The surface that this nanobody covers on IscA, an iron-binding protein of Fe-S cluster assembly from Hymenobacter, centres on an alanine-rich helix, the acidic loop that follows it and the strand beyond. A second helix and a neighbouring strand and loop complete the site.

Target sequence: MKLRLDETSIRLRLDPEEVTEFTATGRLETAVPLGPGDGGQLRYSLERDADVPTLTVRQEPGRIRVLVPAAQAMAWAESDEISLRTKLEVAENQFLLILVEKDLGCAH

Starting binder sequence: QLQLVESGGGLVQAGGSLRLSCTASGSTYGMGWFRQGPGKEREFVAYIAGKNGSTYYADSVKGRFTISRDNAKNTLYLQMNSLKSEDTAVYYCAATDRSNDLSEVWGKGTRVTVSS

Backbone model:
């Protein structure tokens, strides 16, 4: 699963096999070795969550979790929609654009 | 506005069967079942896709539960067989509103209690 992160956005991109796995299991995780041992791992995940009202991001030690509203995640996988997106106010007047996208390998 | 109404919950003995129904008032993509047990987070149970009828199940219910949909009645079903005490929960019907950009809609839930 590919991550792009900048000052104002976080984007996860899923290939067709990853969309299938996410639909079936409700969770994908990628681990990136930034340094030695388990403490040097950066993990980021896409998770189906029945208790969040919108796309959201939660930061934990060594983890970035992107949570998708559960019914929306299931519908997105079967729809023609390429992207799920939300602009989230993370602090007063600070906004994060969250994108979860299908990587279909086609020009759009 | 899309509305979902569940029915069919009740008290059943372990090893028994129960069928849940959910009627939708409007157009949806697929539809699914979620549940919340005592002191637990709401969890995925089953989903049926609107486009191709593909079905998806949580591992804990595979082989025991069957999801189906009657498109003419706009009604979702969950056949629950070989019920266990762990299946005790409030069961929620969920869908997304096709007319409102994938907005989530939830039913009020129907309670299932499995007694030993």
């Amino acid at each position: 699963m590919k991550l792009r992160l900048d000052e104002t956005s976080i984007r996860l991109r899923l290939d067709p096999e990853e969309v299938t796995e996410f639909t079936a299991t409700g969770r994908l995780e990628t681990a990136v070795p930034l340094g030695p041992g388990d403490g040097g791992q950066l993990r980021y995940s896409l998770e189906r969550d029945a208790d969040v009202p919108t796309l959201t991001v939660r930061q934990e030690p060594g983890r970035i979790r992107v949570l998708v509203p559960a019914a929306q995640a299931m519908a997105w996988a079967e729809s023609d929609e390429i992207s799920l997106r939300t602009k989230l106010e993370v602090a007063e007047n600070q906004f994060l654009l969250i994108l979860v996208e299908k990587d279909l390998g086609c020009a759009h | 506005q899309l509305q979902l109404v569940e029915s069919g919950g009740g008290l059943v003995q372990a090893g028994g069967s129960l069928r849940l129904s959910c009627t939708a008032s409007g157009s949806t993509y697929g539809m699914g079942w979620f549940r919340q047990g005592p002191g637990k987070e709401r969890e995925f149970v089953a989903y049926i896709a609107g486009k191709n009828g593909s079905t998806y199940y949580a591992d804990s219910v595979k082989g025991r539960f069957t999801i189906s949909r009657d498109n003419a009645k706009n009604t979702l079903y969950l056949q629950m067989n070989s019920l266990k005490s762990e299946d005790t929960a409030v069961y929620y019907c969920a869908a997304t509103d096709r007319s409102n950009d994938l907005s989530e809609v939830w039913g009020k839930g129907t309670r299932v209690t499995v007694s030993s």

All structures and binding effects described here are inferred by computation, and none has been measured. Residues are numbered sequentially along each chain, without an antibody numbering scheme. Each variant makes one substitution in the incumbent, the best design so far, and is ranked against it.

The Asp101Ile variant is predicted to engage the target more strongly than the starting design. In the binder's third complementarity-determining region (CDR3), Asp101 holds a negative charge close to that of target Glu81. Isoleucine instead rests against target Ala75, Trp76, Glu81 and Leu84, and binder Thr96 gains a hydrogen bond to the backbone of target Ala71, although binder Leu102 loses touch with Glu81. Exchanging repulsion for nonpolar contact plausibly explains the gain. This variant becomes the incumbent.

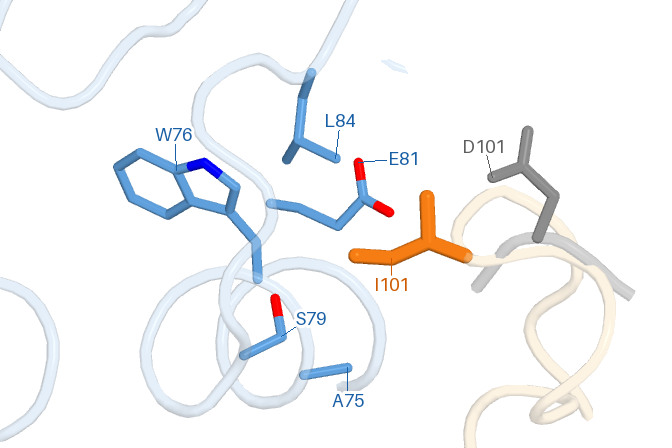
Asp101Ile, with the old side chain in gray, the new one in orange, and target Ala75, Trp76, Glu81 and Leu84 in blue. Only one of the repeated predictions is pictured each time, with dashes for its possible hydrogen bonds; the text counts only contacts that most of the models share.

Computationally, the binder carrying Lys51Arg binds comparably to the incumbent. Either residue at this CDR2 position forms a salt bridge with target Asp80 and uses its backbone to hydrogen-bond to target Glu78. With charge and contacts conserved, lysine stays.

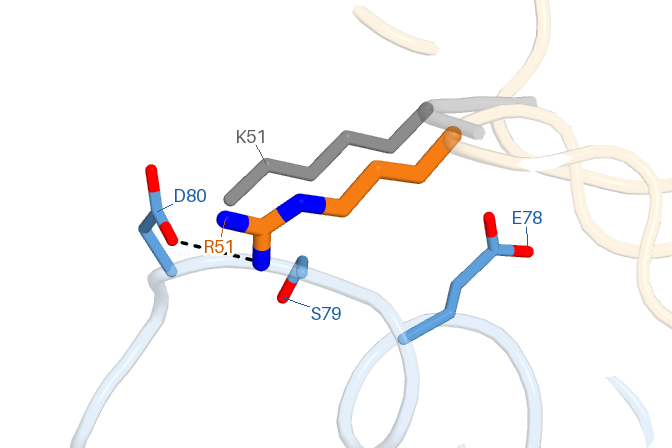
Lys51Arg beside target Glu78, Ser79 and Asp80.

Gly30Asn is expected to leave the binder holding the target far less tightly. Gly30, in CDR1, comes close enough to hydrogen-bond to target Glu78 through its backbone. The variant cannot be placed reliably on the target, so crowding by the added side chain is only an inference. Glycine is retained.

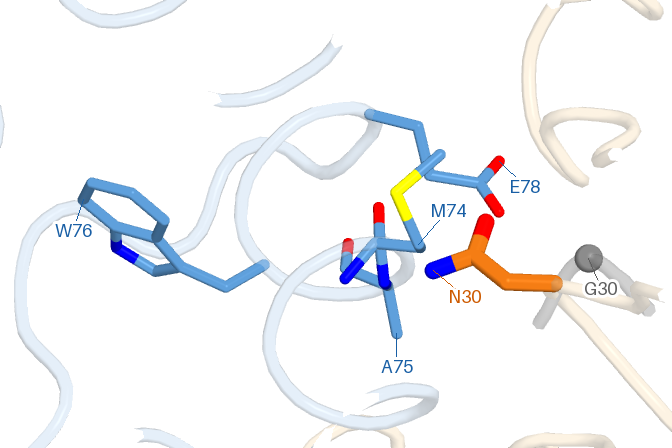
Gly30Asn laid onto the incumbent's pose, near target Met74, Ala75 and Glu78.

The Gly30Tyr variant's predicted engagement fades sharply. Again, no dependable arrangement of the complex emerges. That both a modest amide and a large aromatic ring fare badly suggests that the backbone's approach to target Glu78 requires glycine's small size or conformational freedom.

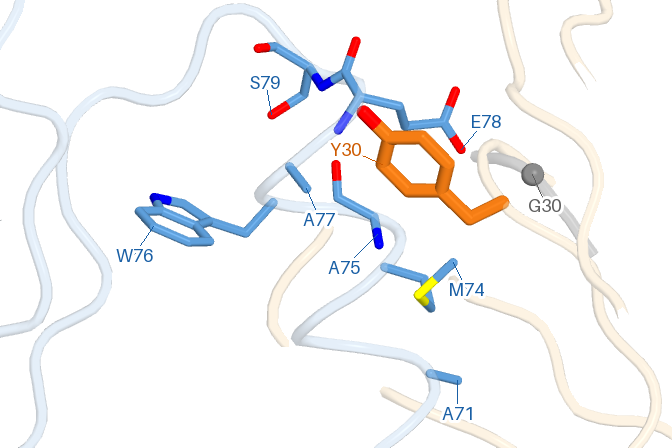
Gly30Tyr laid onto the incumbent's pose, near target Met74, Ala75, Glu78 and Ser79.

In the calculations, the binder carrying Ala95Arg compares very unfavorably with the incumbent. Ala95, at the base of CDR3, only grazes target Ala71. A long, charged side chain may be hard to accommodate there, but the variant's placement is too uncertain to show this. Alanine stays.

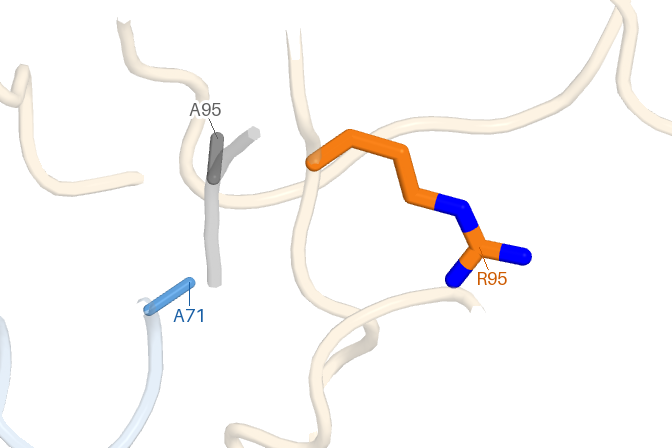
Ala95Arg beside target Ala71.

Thr96Glu is predicted to loosen binding greatly. Binder Thr96 hydrogen-bonds to the backbone of target Ala71 and lies against Ala75. No trustworthy structure is available for the variant, but glutamate would presumably force extra length and an unpaired charge against these small nonpolar residues. The incumbent stands.

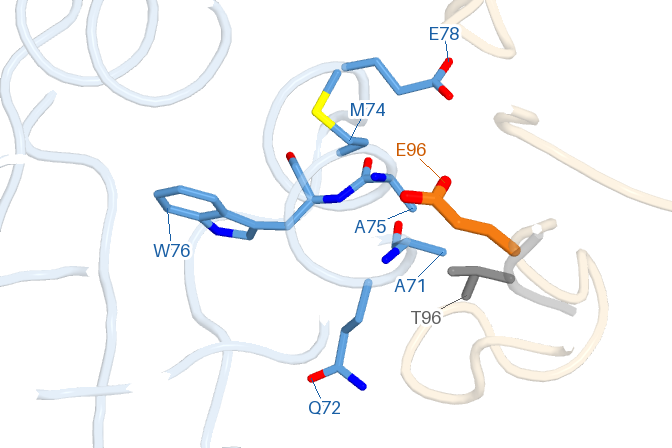
Thr96Glu laid onto the incumbent's pose, near target Ala71, Gln72 and Ala75.

The Leu102Tyr variant's modelled engagement intensifies. Leu102, in CDR3, contributes a hydrogen bond from its backbone to target Gln72. Tyrosine instead reaches the target's strand, lying against Leu84 and hydrogen-bonding to the backbone of Arg85. The backbone of binder Ile101 takes over the bond to Gln72, while binder Tyr47 loses some packing with target Glu78. The new hold on the strand appears to outweigh that loss, and Tyr102 joins Ile101 in the incumbent.

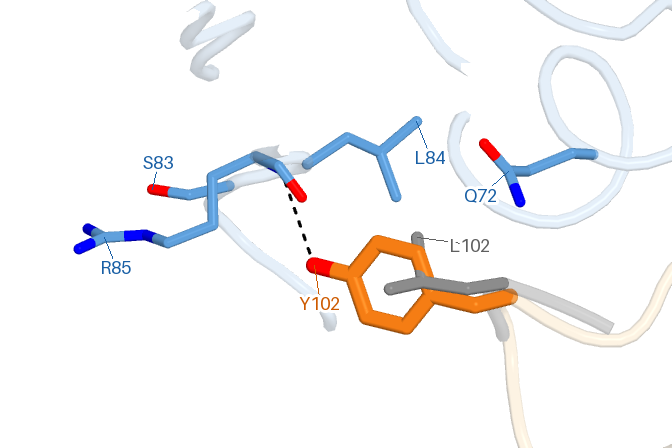
Leu102Tyr with target Gln72, Ser83, Leu84 and Arg85.

Computationally, adding Lys51Arg to this new incumbent gives about the same binding. The salt bridge to target Asp80 and the backbone hydrogen bond to Glu78 persist, and the substitution is not adopted.

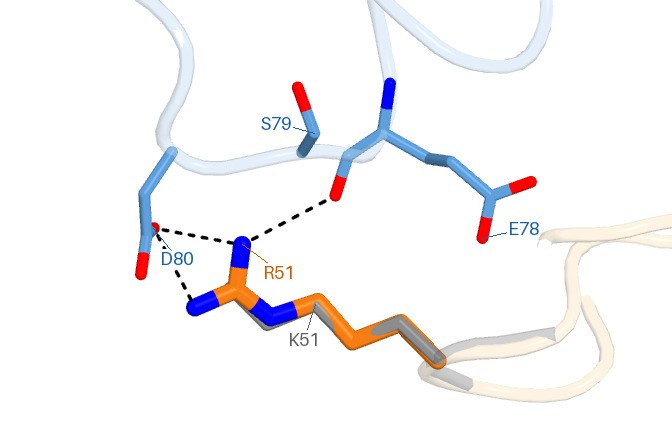
Lys51Arg at the target segment from Glu78 to Asp80.

Tyr102Met is expected to leave the binder much more weakly bound. Methionine still touches target Leu84, adds contact and a backbone hydrogen bond with Gln72, and lets binder Tyr47 regain its packing with target Glu78. It lacks the bond to target Arg85, however. Nonpolar contact alone seems a poor replacement for tyrosine's rigid ring and hydroxyl, so tyrosine remains.

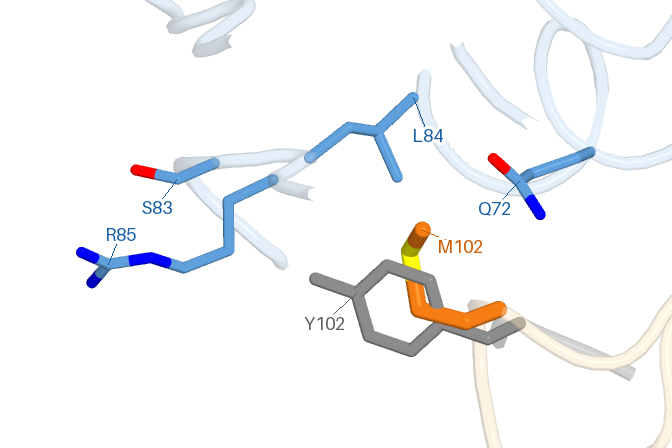
Tyr102Met with target Gln72, Leu84 and Arg85.

The Thr96Val variant's engagement is predicted to strengthen. Valine has nearly the shape of threonine, with a methyl group in place of the hydroxyl. It gives up the hydrogen bonds that Thr96 now makes to the backbone of target Ala71 and Gln72, and nestles against both residues as well as Ala75. Binder Ile101 also loses its backbone bond to Gln72. A buried polar group must shed its water, so hydrogen bonds need not bring a net benefit. This face of the helix seems to prefer a compact nonpolar partner, which also fits the glutamate result. Val96 is carried forward.

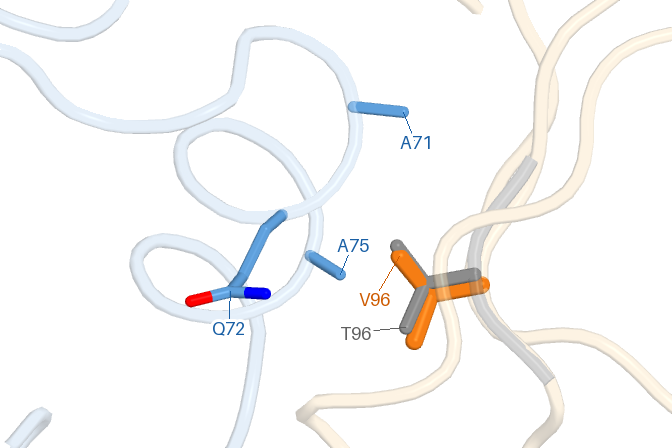
Thr96Val against target Ala71, Gln72 and Ala75.

As modelled, the binder carrying Tyr56Phe binds on a par with the incumbent. Either ring, just after CDR2, contacts target Thr23 and Met74, suggesting that the hydroxyl contributes little. Tyrosine is kept.

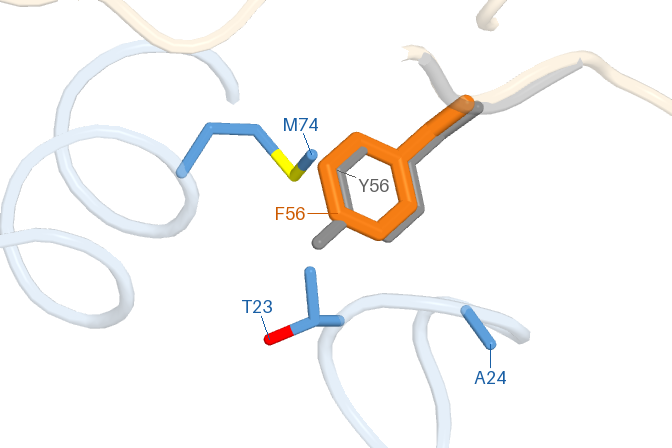
Tyr56Phe beside target Thr23, Ala24 and Met74.

Lys51Arg, now alongside Val96, is expected to leave binding about as tight. Arginine keeps lysine's contacts with target Glu78 and Asp80 and adds a hydrogen bond to the Glu78 backbone. The extra bond brings no evident advantage, and the incumbent is unchanged.

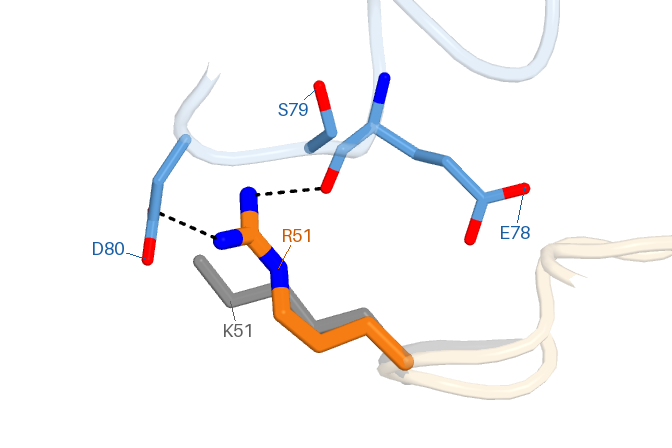
Lys51Arg facing target Glu78, Ser79 and Asp80.

The Tyr102Gly variant's computed engagement weakens. Removing the side chain removes the contacts with target Leu84 and Arg85, leaving a backbone hydrogen bond to Gln72. This again points to the value of reaching the strand, and the variant is set aside.

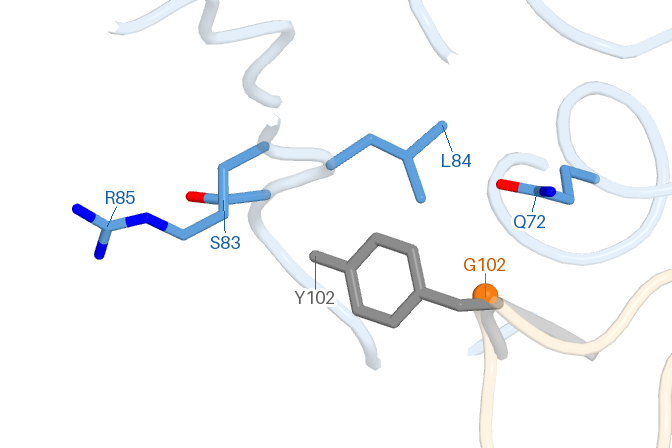
Tyr102Gly with target Gln72, Leu84 and Arg85.

Computationally, the binder carrying Tyr102Asn binds less well than the incumbent. Asparagine hydrogen-bonds to target Gln72, as does the backbone of binder Ile101, but the shorter side chain misses target Leu84 and Arg85. Every alternative tried here lacks both the aromatic ring and the Arg85 bond, so their contributions cannot be separated. Nor do the contacts explain why methionine, tried in an earlier incumbent, suffers a larger drop than glycine or asparagine. Tyrosine stays.

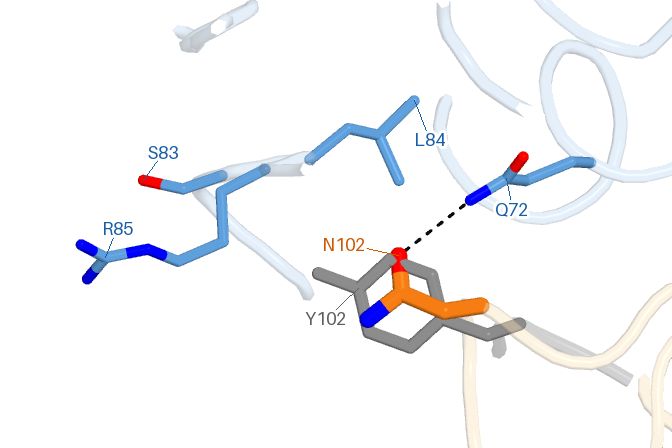
Tyr102Asn with target Gln72, Leu84 and Arg85.

Tyr47Leu is predicted to leave the binder far less tightly bound. Tyr47, at the edge of CDR2, lies against target Met74 and hydrogen-bonds to Glu78, whereas leucine keeps only the Met74 contact. Binder Lys51 also loses its backbone bond to Glu78, and binder Tyr56 parts from Met74. New contacts from binder Tyr29 to target Glu78, and from binder Phe34 to target Ala50 and Met74, do not compensate. Tyr47 appears to support its neighbours' interactions as well as making its own, and it is retained.

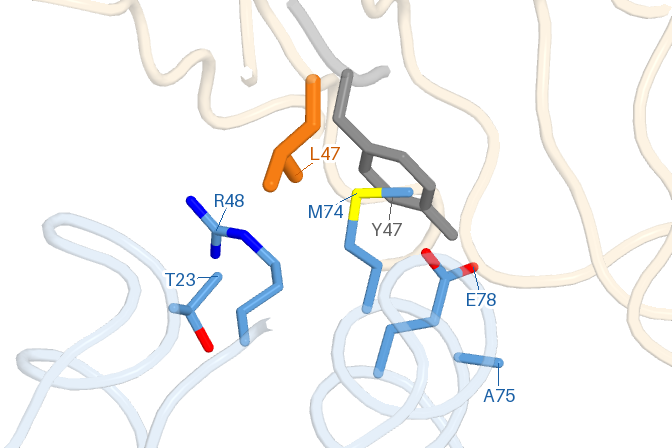
Tyr47Leu among target Thr23, Arg48, Met74 and Glu78.

The Glu104Asp variant's predicted engagement declines. Glu104, late in CDR3, touches target Pro69 and Ala71 and hydrogen-bonds to the backbone of Ala70, Ala71 and Gln72. These residues begin the helix, where free backbone NH groups suit a carboxylate. Aspartate keeps the same contacts, while binder Tyr29 gains contact with target Glu78 and binder Tyr102 a backbone bond to target Gln72. The contacts therefore do not explain the decline, although the shorter side chain might reach the helix with poorer geometry. Glutamate stays.

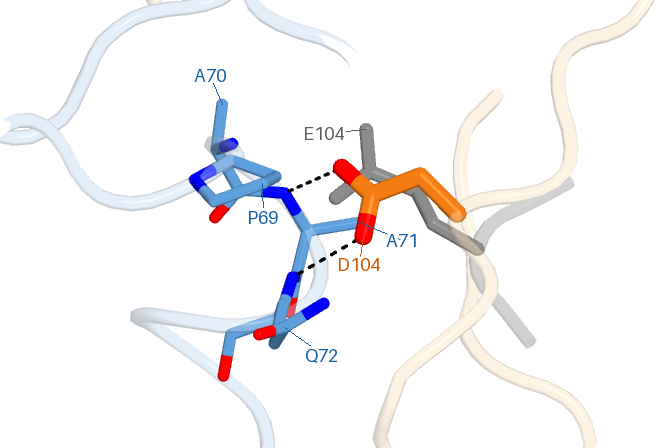
Glu104Asp beside target Pro69, Ala70, Ala71 and Gln72.

The best design of the series combines Thr96Val, Asp101Ile and Leu102Tyr. Its predicted binding ranks far above that of the starting design, and its interface is modelled with confidence.

Final binder sequence: QLQLVESGGGLVQAGGSLRLSCTASGSTYGMGWFRQGPGKEREFVAYIAGKNGSTYYADSVKGRFTISRDNAKNTLYLQMNSLKSEDTAVYYCAAVDRSNIYSEVWGKGTRVTVSS

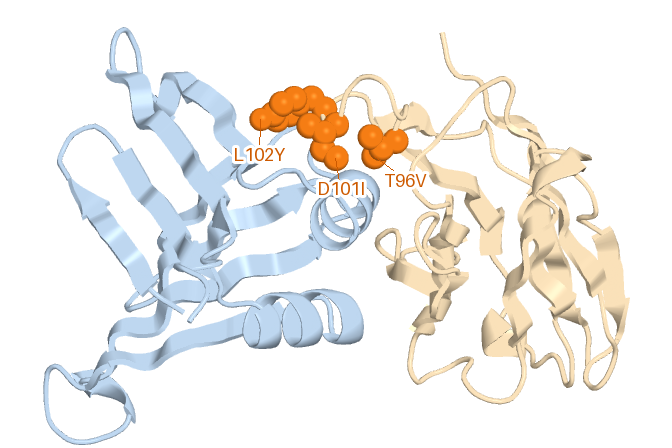
The whole final complex, with the target in pale blue, the binder in pale orange and the side chains that differ from the start as orange spheres.

Against this target, the predictions favor a binder with compact nonpolar side chains along the helix: valine at 96 against target Ala71, Gln72 and Ala75, and isoleucine at 101 between target Ala75 and Leu84. They favor tyrosine at 102 to reach target Leu84 and the Arg85 backbone, and glutamate at 104 to cap the start of the helix. Target Glu78 is best held by binder Tyr47 and the backbones of Gly30, Gly50 and Lys51. There is some latitude at binder position 51, where lysine or arginine pairs with target Asp80, and at 56, where tyrosine or phenylalanine covers target Thr23 and Met74.

The predictions disfavor replacing binder Gly30, placing long charged side chains at 95 or 96, setting a negative charge at 101 beside target Glu81, shortening Glu104, or giving up the tyrosine at 47 or 102.